A nanobody against a DUF4176 domain-containing protein

The starting design is a 125-residue nanobody that sits on a DUF4176 domain-containing protein from Eubacteriales, gripping it mainly through CDR2 and CDR3. All structures and outcomes here are model predictions, and experiments might show something different.

Target sequence: MVKYLPIGTIVLLKNTKKRLMIYGRKETHLESKQVFDYIGCLFPEGYIDDDFVFFFNEDQIGKVTHMGLNDPEDEAFISEYLNTDNAAAFK

Starting nanobody: EVQLVESGGGLVQPGGSLRLSCAASGFTVSLYLVAWFRQAPGKEREGVSGIEPLLEYTYYADSVKGRFTISSDNAKNTVYLQMNSLRPEDTAVYYCARPIPNIFGLLRPENMAYWGKGTLVTVSS

Modelled complex:
């Protein structure tokens, strides 16, 4: 299973028909204190406000309709910050 | 203040139909997941169906697929559960609920932030 899709990746979550764009990864949902693999906004609308964003995990993705940019800089970021338990490095 | 008010429960014979309503206030049903749960006597509360119009999301538990239909009327800020081909095992108190906001797809009771008080459905001959 591929871990941490690139920023800008466009997905359909299981049982949905509205596309989301991934704009954050390994994000904490403040109210629940749960860490999620992704946060997405509506595509093509983009970020509107916090009422229109969704936290979800890799296993909830039904289809990837467009893959975002994955270059050496993104691979380094994934390796150093996302594939570790070092959440404090972001705060 | 968020409120959810269920209506439409009652006594119905097996094979019959009922339509439940969940009138919402304090939030817009078109922007949030609204779910139906049910609790039969002596059993735990279980997820039945859910709808999130913003994502065009619908969900049905396997036990109700093909018999129940969830829908929303955004102008009335109301979610409906059309229950067809009812069976005695569908007897339960039915609740509508709204989850902790912005988390996708967690139709478990512990992830619901707001509950209605419930409406009783009895399926009996």
């Amino acid at each position: 299973m591929v871990k941490y899709l690139p920023i800008g990746t466009i997905v359909l979550l299981k049982n949905t028909k509205k596309r989301l764009m991934i704009y954050g990864r390994k994000e904490t949902h403040l109210e629940s204190k749960q860490v999620f693999d992704y946060i997405g906004c509506l595509f093509p609308e983009g970020y509107i406000d916090d009422d229109f964003v969704f936290f979800f995990n890799e296993d909830q993705i039904g289809k990837v309709t467009h893959m975002g940019l994955n270059d050496p800089e993104d691979e380094a970021f994934i390796s150093e910050y996302l594939n570790t338990d070092n959440a404090a490095a972001f705060k | 203040e968020v409120q959810l008010v269920e209506s439409g429960g009652g006594l119905v014979q097996p094979g019959g139909s009922l339509r439940l309503s969940c009138a919402a206030s304090g939030f817009t049903v078109s922007l949030y997941l609204v779910a139906w749960f049910r609790q039969a006597p002596g059993k735990e509360r279980e997820g039945v169906s859910g709808i999130e119009p913003l994502l065009e999301y619908t969900y049905y538990a396997d036990s109700v697929k093909g018999r129940f239909t969830i829908s929303s009327d955004n102008a009335k800020n109301t979610v409906y559960l059309q229950m067809n081909s009812l069976r005695p095992e569908d007897t339960a108190v039915y609740y509508c609920a709204r989850p902790i906001p912005n988390i996708f797809g967690l139709l478990r009771p512990e992830n619901m932030a707001y509950w209605g008080k419930g409406t009783l459905v009895t399926v009996s001959s």

Numbering runs sequentially along each chain and follows no antibody scheme. In CDR2, Leu54 and Leu55 cover a hydrophobic patch formed by the target's Leu20, Leu42, Phe52 and Phe54, while Glu56 and Tyr57 lie along the target loop from Asn15 to Lys17. In CDR3, Asn102 and Phe104 make backbone hydrogen bonds with target Phe55, and Ile103 rests on target His29 and Phe36. Every swap below is in the nanobody.

Trial 1 swaps Pro99 to Gly, and computed binding goes up. Neither residue keeps a steady contact with the target, so contacts do not explain the gain, though glycine may let CDR3 settle more easily. Gly99 is carried forward.

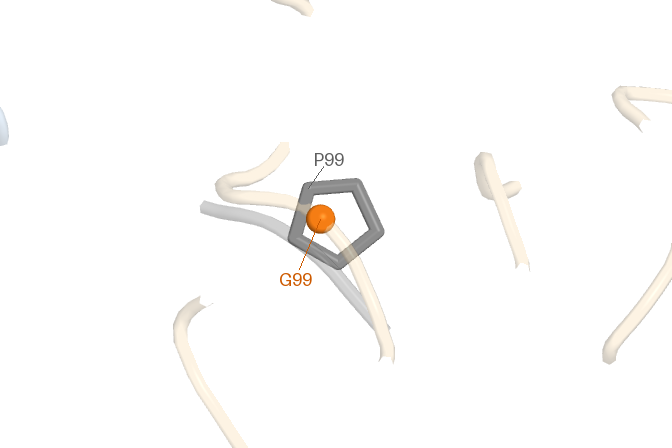
Pro99 to Gly, with no target residue near enough to draw; close-ups show the old side chain in gray, the new one in orange and target residues in blue. In every panel, a dashed line is a polar contact in that particular model; some don't hold up in repeat predictions, and the text doesn't count them.

Trial 2 swaps Leu54 to Asp and is predicted to bind far more weakly than the best design so far. Leucine lies against the target's Leu42, Phe52 and Phe54, whereas the variant cannot be placed with confidence. Burying a charge among these nonpolar side chains is probably too costly. Leu54 stays.

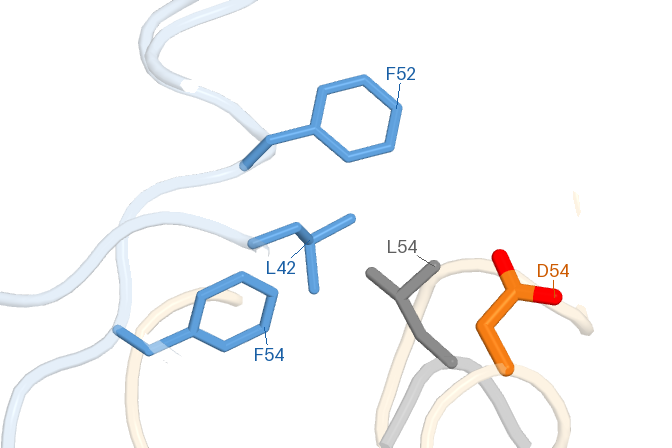
Leu54 to Asp, with target Leu42, Phe52 and Phe54.

In trial 3, Leu31 to Ile leaves computed binding about level. This CDR1 position trades its contact with target Phe52 for one with Asp51, and the nanobody's Glu52 gains contact with target Phe54. The position seems to tolerate a modest change of shape, but the swap is not kept.

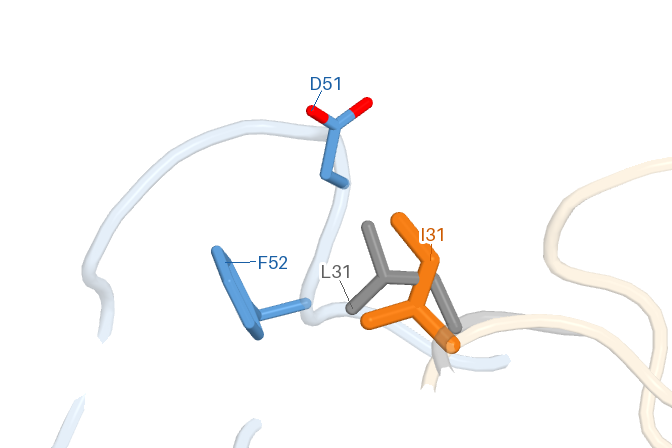
Leu31 to Ile, with target Asp51 and Phe52.

Trial 4 pairs Leu55 to Phe with Phe104 to Met, and the modelled interface deteriorates sharply. Leu55 normally touches target Thr16, Leu20 and Phe54 and bonds backbone to backbone with Lys17 and Lys18. Phe104 covers target Leu13, Thr16 and Gln60. The variant has no reliable pose, and either swap could be responsible. Both are dropped.

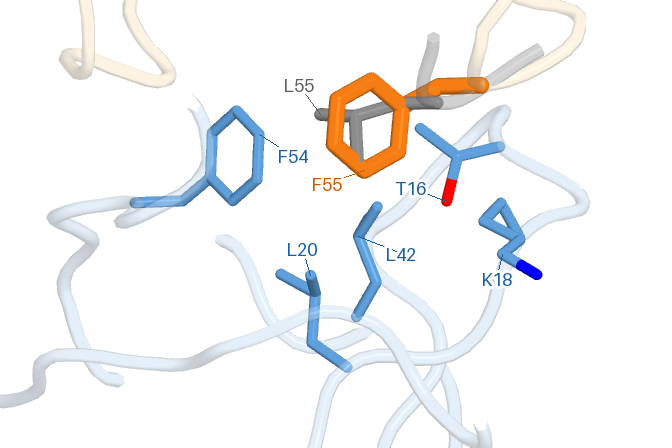
Leu55 to Phe, with target Thr16, Lys18, Leu20, Leu42 and Phe54.

With Tyr59 to Ala and Ile103 to Phe, trial 5 is less likely to bind, by the model. Alanine gives up a faint contact with target Asn15, and Phe103 keeps target Phe36 but loses His29. Next door, Phe104 loses its bond to target Phe55 and its packing against Gln60, despite contacts gained elsewhere. The bulkier ring may displace CDR3, although the two swaps cannot be separated. Neither is kept.

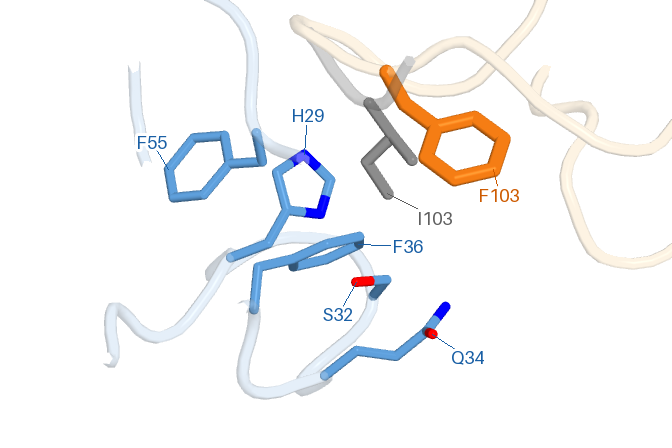
Ile103 to Phe, with target His29, Ser32, Gln34, Phe36 and Phe55.

Trial 6, Leu54 to Phe, is predicted to diminish binding greatly. The ring reaches target Leu42 and Phe52 but misses Phe54. Neighbouring Leu55 now leans on target Lys18, yet loses its backbone bond to that residue and its contact with Leu20. Hydrophobicity alone appears insufficient here, and leucine remains.

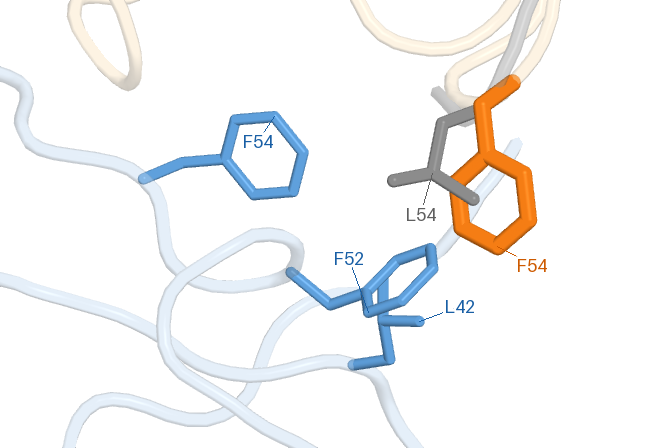
Leu54 to Phe, with target Leu42, Phe52 and Phe54.

Trial 7 combines Leu31 to Pro with Asn102 to Gly, and computed binding goes down steeply. Proline still touches target Phe52. Glycine keeps the backbone bond to target Phe55 but lacks asparagine's packing there and its side-chain hydrogen bonds to the backbone of target Asp50 and Val53. That suggests position 102 as the cause, which a paired swap cannot establish. Both are discarded.

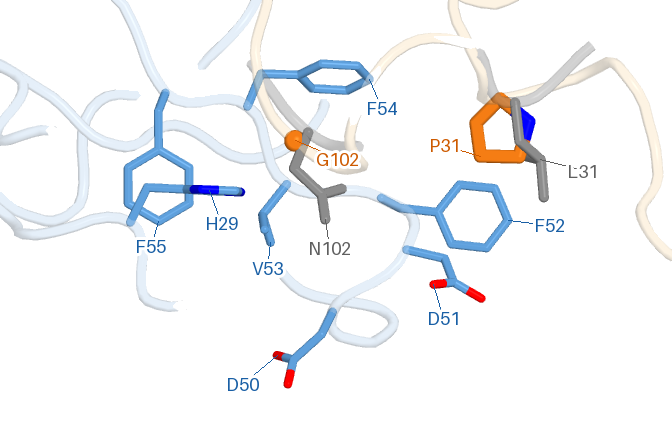
Asn102 to Gly and Leu31 to Pro, with target His29 and the stretch from Asp50 to Phe55.

Tyr57 to Asp, in trial 8, makes the design much less likely to bind, by the model. Tyrosine lies across target Asn15 and Thr16, and with aspartate no convincing arrangement emerges. A short, charged side chain presumably cannot replace the ring's broad surface, even with target lysines nearby. Tyr57 stays.

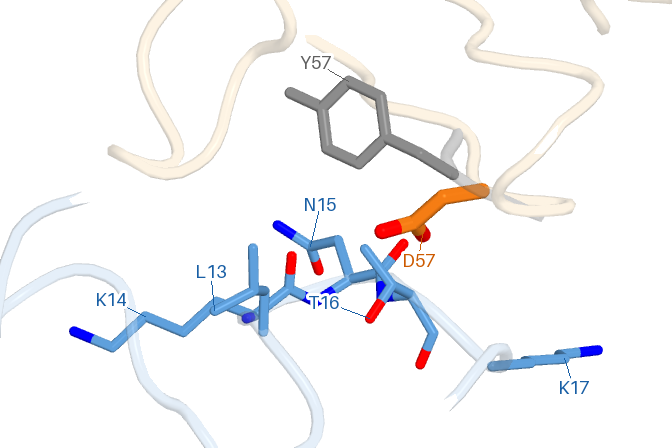
Tyr57 to Asp, overlaid on the earlier design's pose, with target Leu13 to Lys17.

Trial 9 makes Asn102 to Gly alone, and the design is predicted to bind far more weakly. Only the backbone bond to target Phe55 survives at this position, so losing the side chain is enough for a large drop without Pro31. The asparagine amide probably anchors CDR3 by bonding to exposed backbone at target Asp50 and Val53, and it is retained.

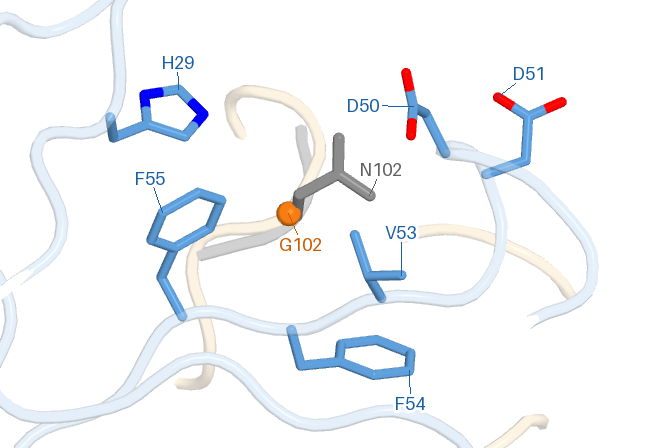
Asn102 to Gly, with target His29, Asp50, Asp51 and Val53 to Phe55.

In trial 10, Leu55 to Gln and Ile100 to Phe together are predicted to diminish binding severely. Ile100 only grazes target His29 and Glu31, while Leu55 sits against Thr16, Leu20 and Phe54. The variant's placement is uncertain. A polar amide may suit that largely nonpolar site poorly, but the new ring could also contribute. Neither swap survives.

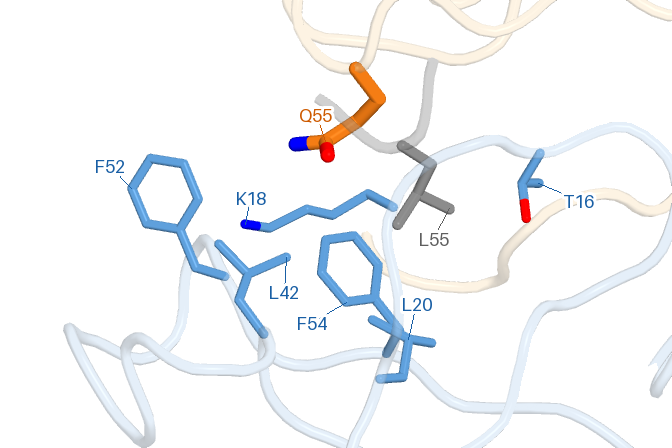
Leu55 to Gln, with target Thr16, Lys18, Leu20, Leu42, Phe52 and Phe54.

Trial 11 swaps Glu52 to Ser and Leu55 to Met, and the modelled interface deteriorates badly. Serine loses glutamate's light touch on target Phe54. Methionine keeps leucine's packing partners and adds target Lys18, but loses the backbone bond to it. The nanobody's Leu54 also leaves target Phe54, and Phe104 loses its bond to target Phe55. The disturbance reaches both loops and cannot be pinned on one swap. Both are set aside.

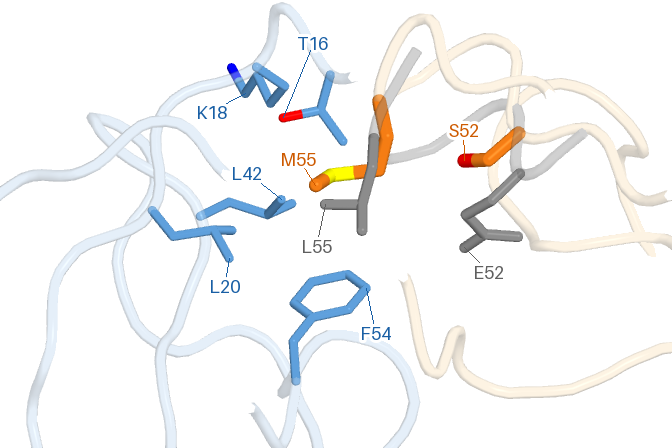
Leu55 to Met and Glu52 to Ser, with target Thr16, Lys18, Leu20, Leu42 and Phe54.

For trial 12, Phe104 to Pro, computed binding is essentially unchanged. Proline has no backbone NH, and the bond to target Phe55 disappears along with packing on Thr16 and Gln60. It still touches target Leu13, keeps the backbone bond to Gln60 and picks up Phe54, while the nanobody's Glu56 gains a backbone bond with target Lys17. These gains may offset the losses. Phe104 stays.

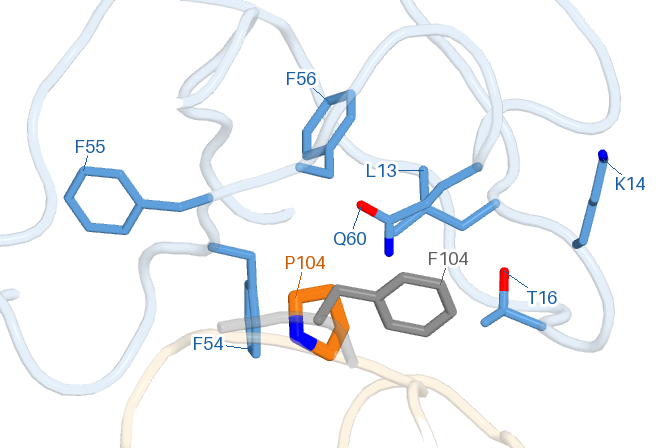
Phe104 to Pro, with target Leu13, Lys14, Thr16, Phe54 to Phe56 and Gln60.

Trial 13 brings Ile103 to Val together with Ala113 to Asp and is predicted to bind more tightly. Valine holds both target His29 and Phe36, and position 113 has no steady contact before or after. Pro101 now meets target Glu31, and Asn102 adds a bond to the backbone of target Asp51. The smaller valine may let CDR3 seat closer, but the credit belongs to the pair. Both join the best design so far.

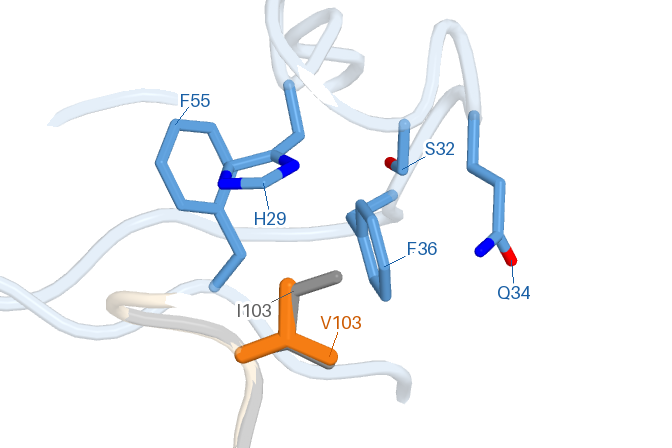
Ile103 to Val, with target His29, Ser32, Gln34, Phe36 and Phe55.

Trial 14 tries Leu54 to Phe on this updated design, and computed binding goes down a long way. As before, the ring touches target Leu42 and Phe52 but not Phe54, suggesting that the mismatch is local to this patch. The swap is dropped.

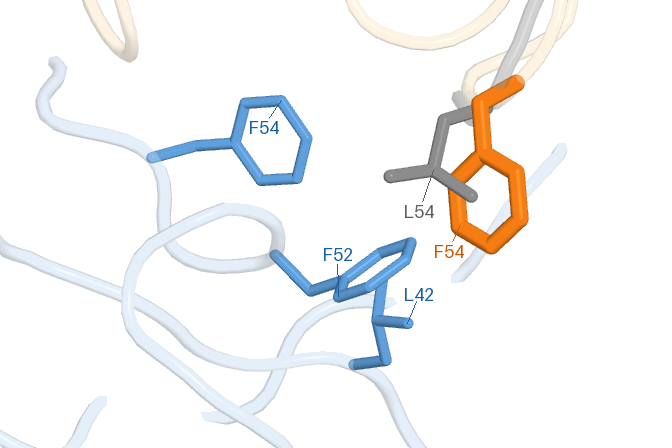
Leu54 to Phe, with target Leu42, Phe52 and Phe54.

With Leu54 to Trp, trial 15 is predicted to diminish binding, though less severely. Tryptophan also keeps target Leu42 and Phe52 and misses Phe54, while the nanobody's Glu56 gains a backbone bond to target Lys17. Since the larger ring costs less, size alone is no explanation. Leucine's branched shape probably fits best, and it stays.

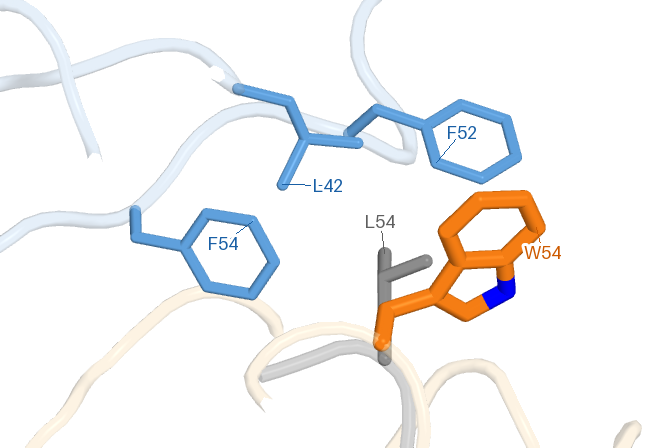
Leu54 to Trp, with target Leu42, Phe52 and Phe54.

Trial 16 swaps Glu52 to Leu, and the modelled interface improves. Both side chains lie against target Phe54, and the nanobody's Leu55 gains contact with target Lys18. Leucine likely makes a better neighbour for the aromatic ring because it brings no charge to the hydrophobic patch. Leu52 is carried forward.

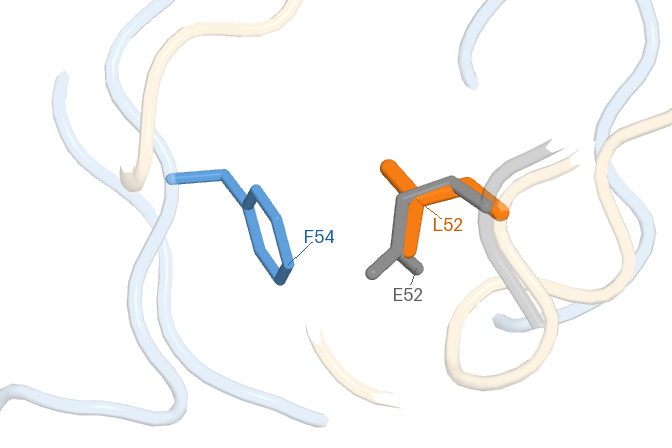
Glu52 to Leu, with target Phe54.

In trial 17, Leu106 to Asp is predicted to boost binding. Leucine only brushes target Gln60, whereas aspartate hydrogen-bonds to it, and the nanobody's Glu56 gains a backbone bond with target Lys17. A carboxylate plausibly suits this polar partner better than a hydrocarbon does. Asp106 is kept.

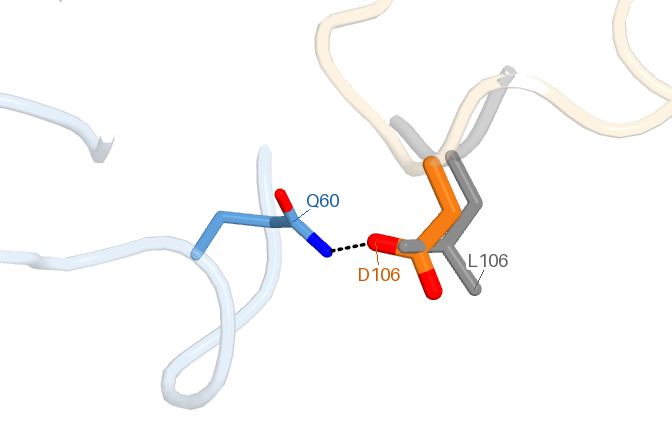
Leu106 to Asp, with target Gln60.

The best design overall comes from trial 17 and carries Glu52 to Leu, Pro99 to Gly, Ile103 to Val, Leu106 to Asp and Ala113 to Asp. It has a confidently modelled interface and is predicted to bind far more tightly than the start. One possible weakness is that Asp113 ends up near the like charge of target Glu31.

Final nanobody: EVQLVESGGGLVQPGGSLRLSCAASGFTVSLYLVAWFRQAPGKEREGVSGILPLLEYTYYADSVKGRFTISSDNAKNTVYLQMNSLRPEDTAVYYCARGIPNVFGDLRPENMDYWGKGTLVTVSS

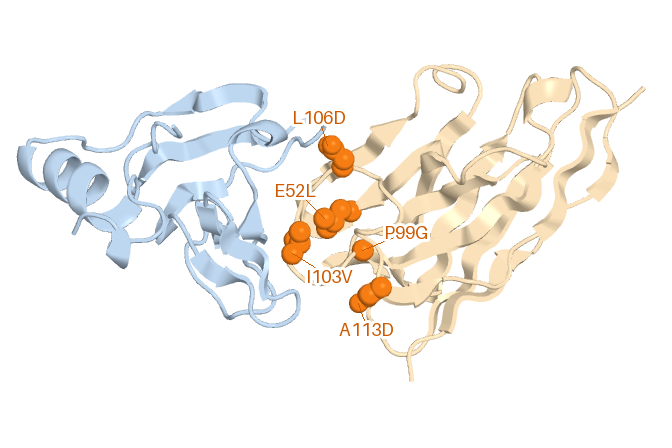
The whole final complex, with the target in pale blue, the nanobody in pale orange and the side chains that differ from the start as orange spheres.

Against this target, the predictions favor branched nonpolar side chains on the patch around its Leu42, Phe52 and Phe54, supplied by the nanobody's Leu52, Leu54 and Leu55. They also favor Tyr57 across target Asn15 and Thr16, and Asn102 bonding to the target backbone at Asp50, Asp51 and Val53. Aspartate at nanobody position 106 suits target Gln60. A compact residue at 103 appears to suit target His29 and Phe36, though it was only changed in pairs. Glycine is preferred to proline at 99, while positions 31 and 104 tolerate isoleucine and proline respectively. The swaps to avoid are aspartate or an aromatic ring at 54, aspartate at 57 and glycine at 102. Replacing Leu55 also looks risky, since every design that did so is predicted to bind far more weakly, although each carried a second swap.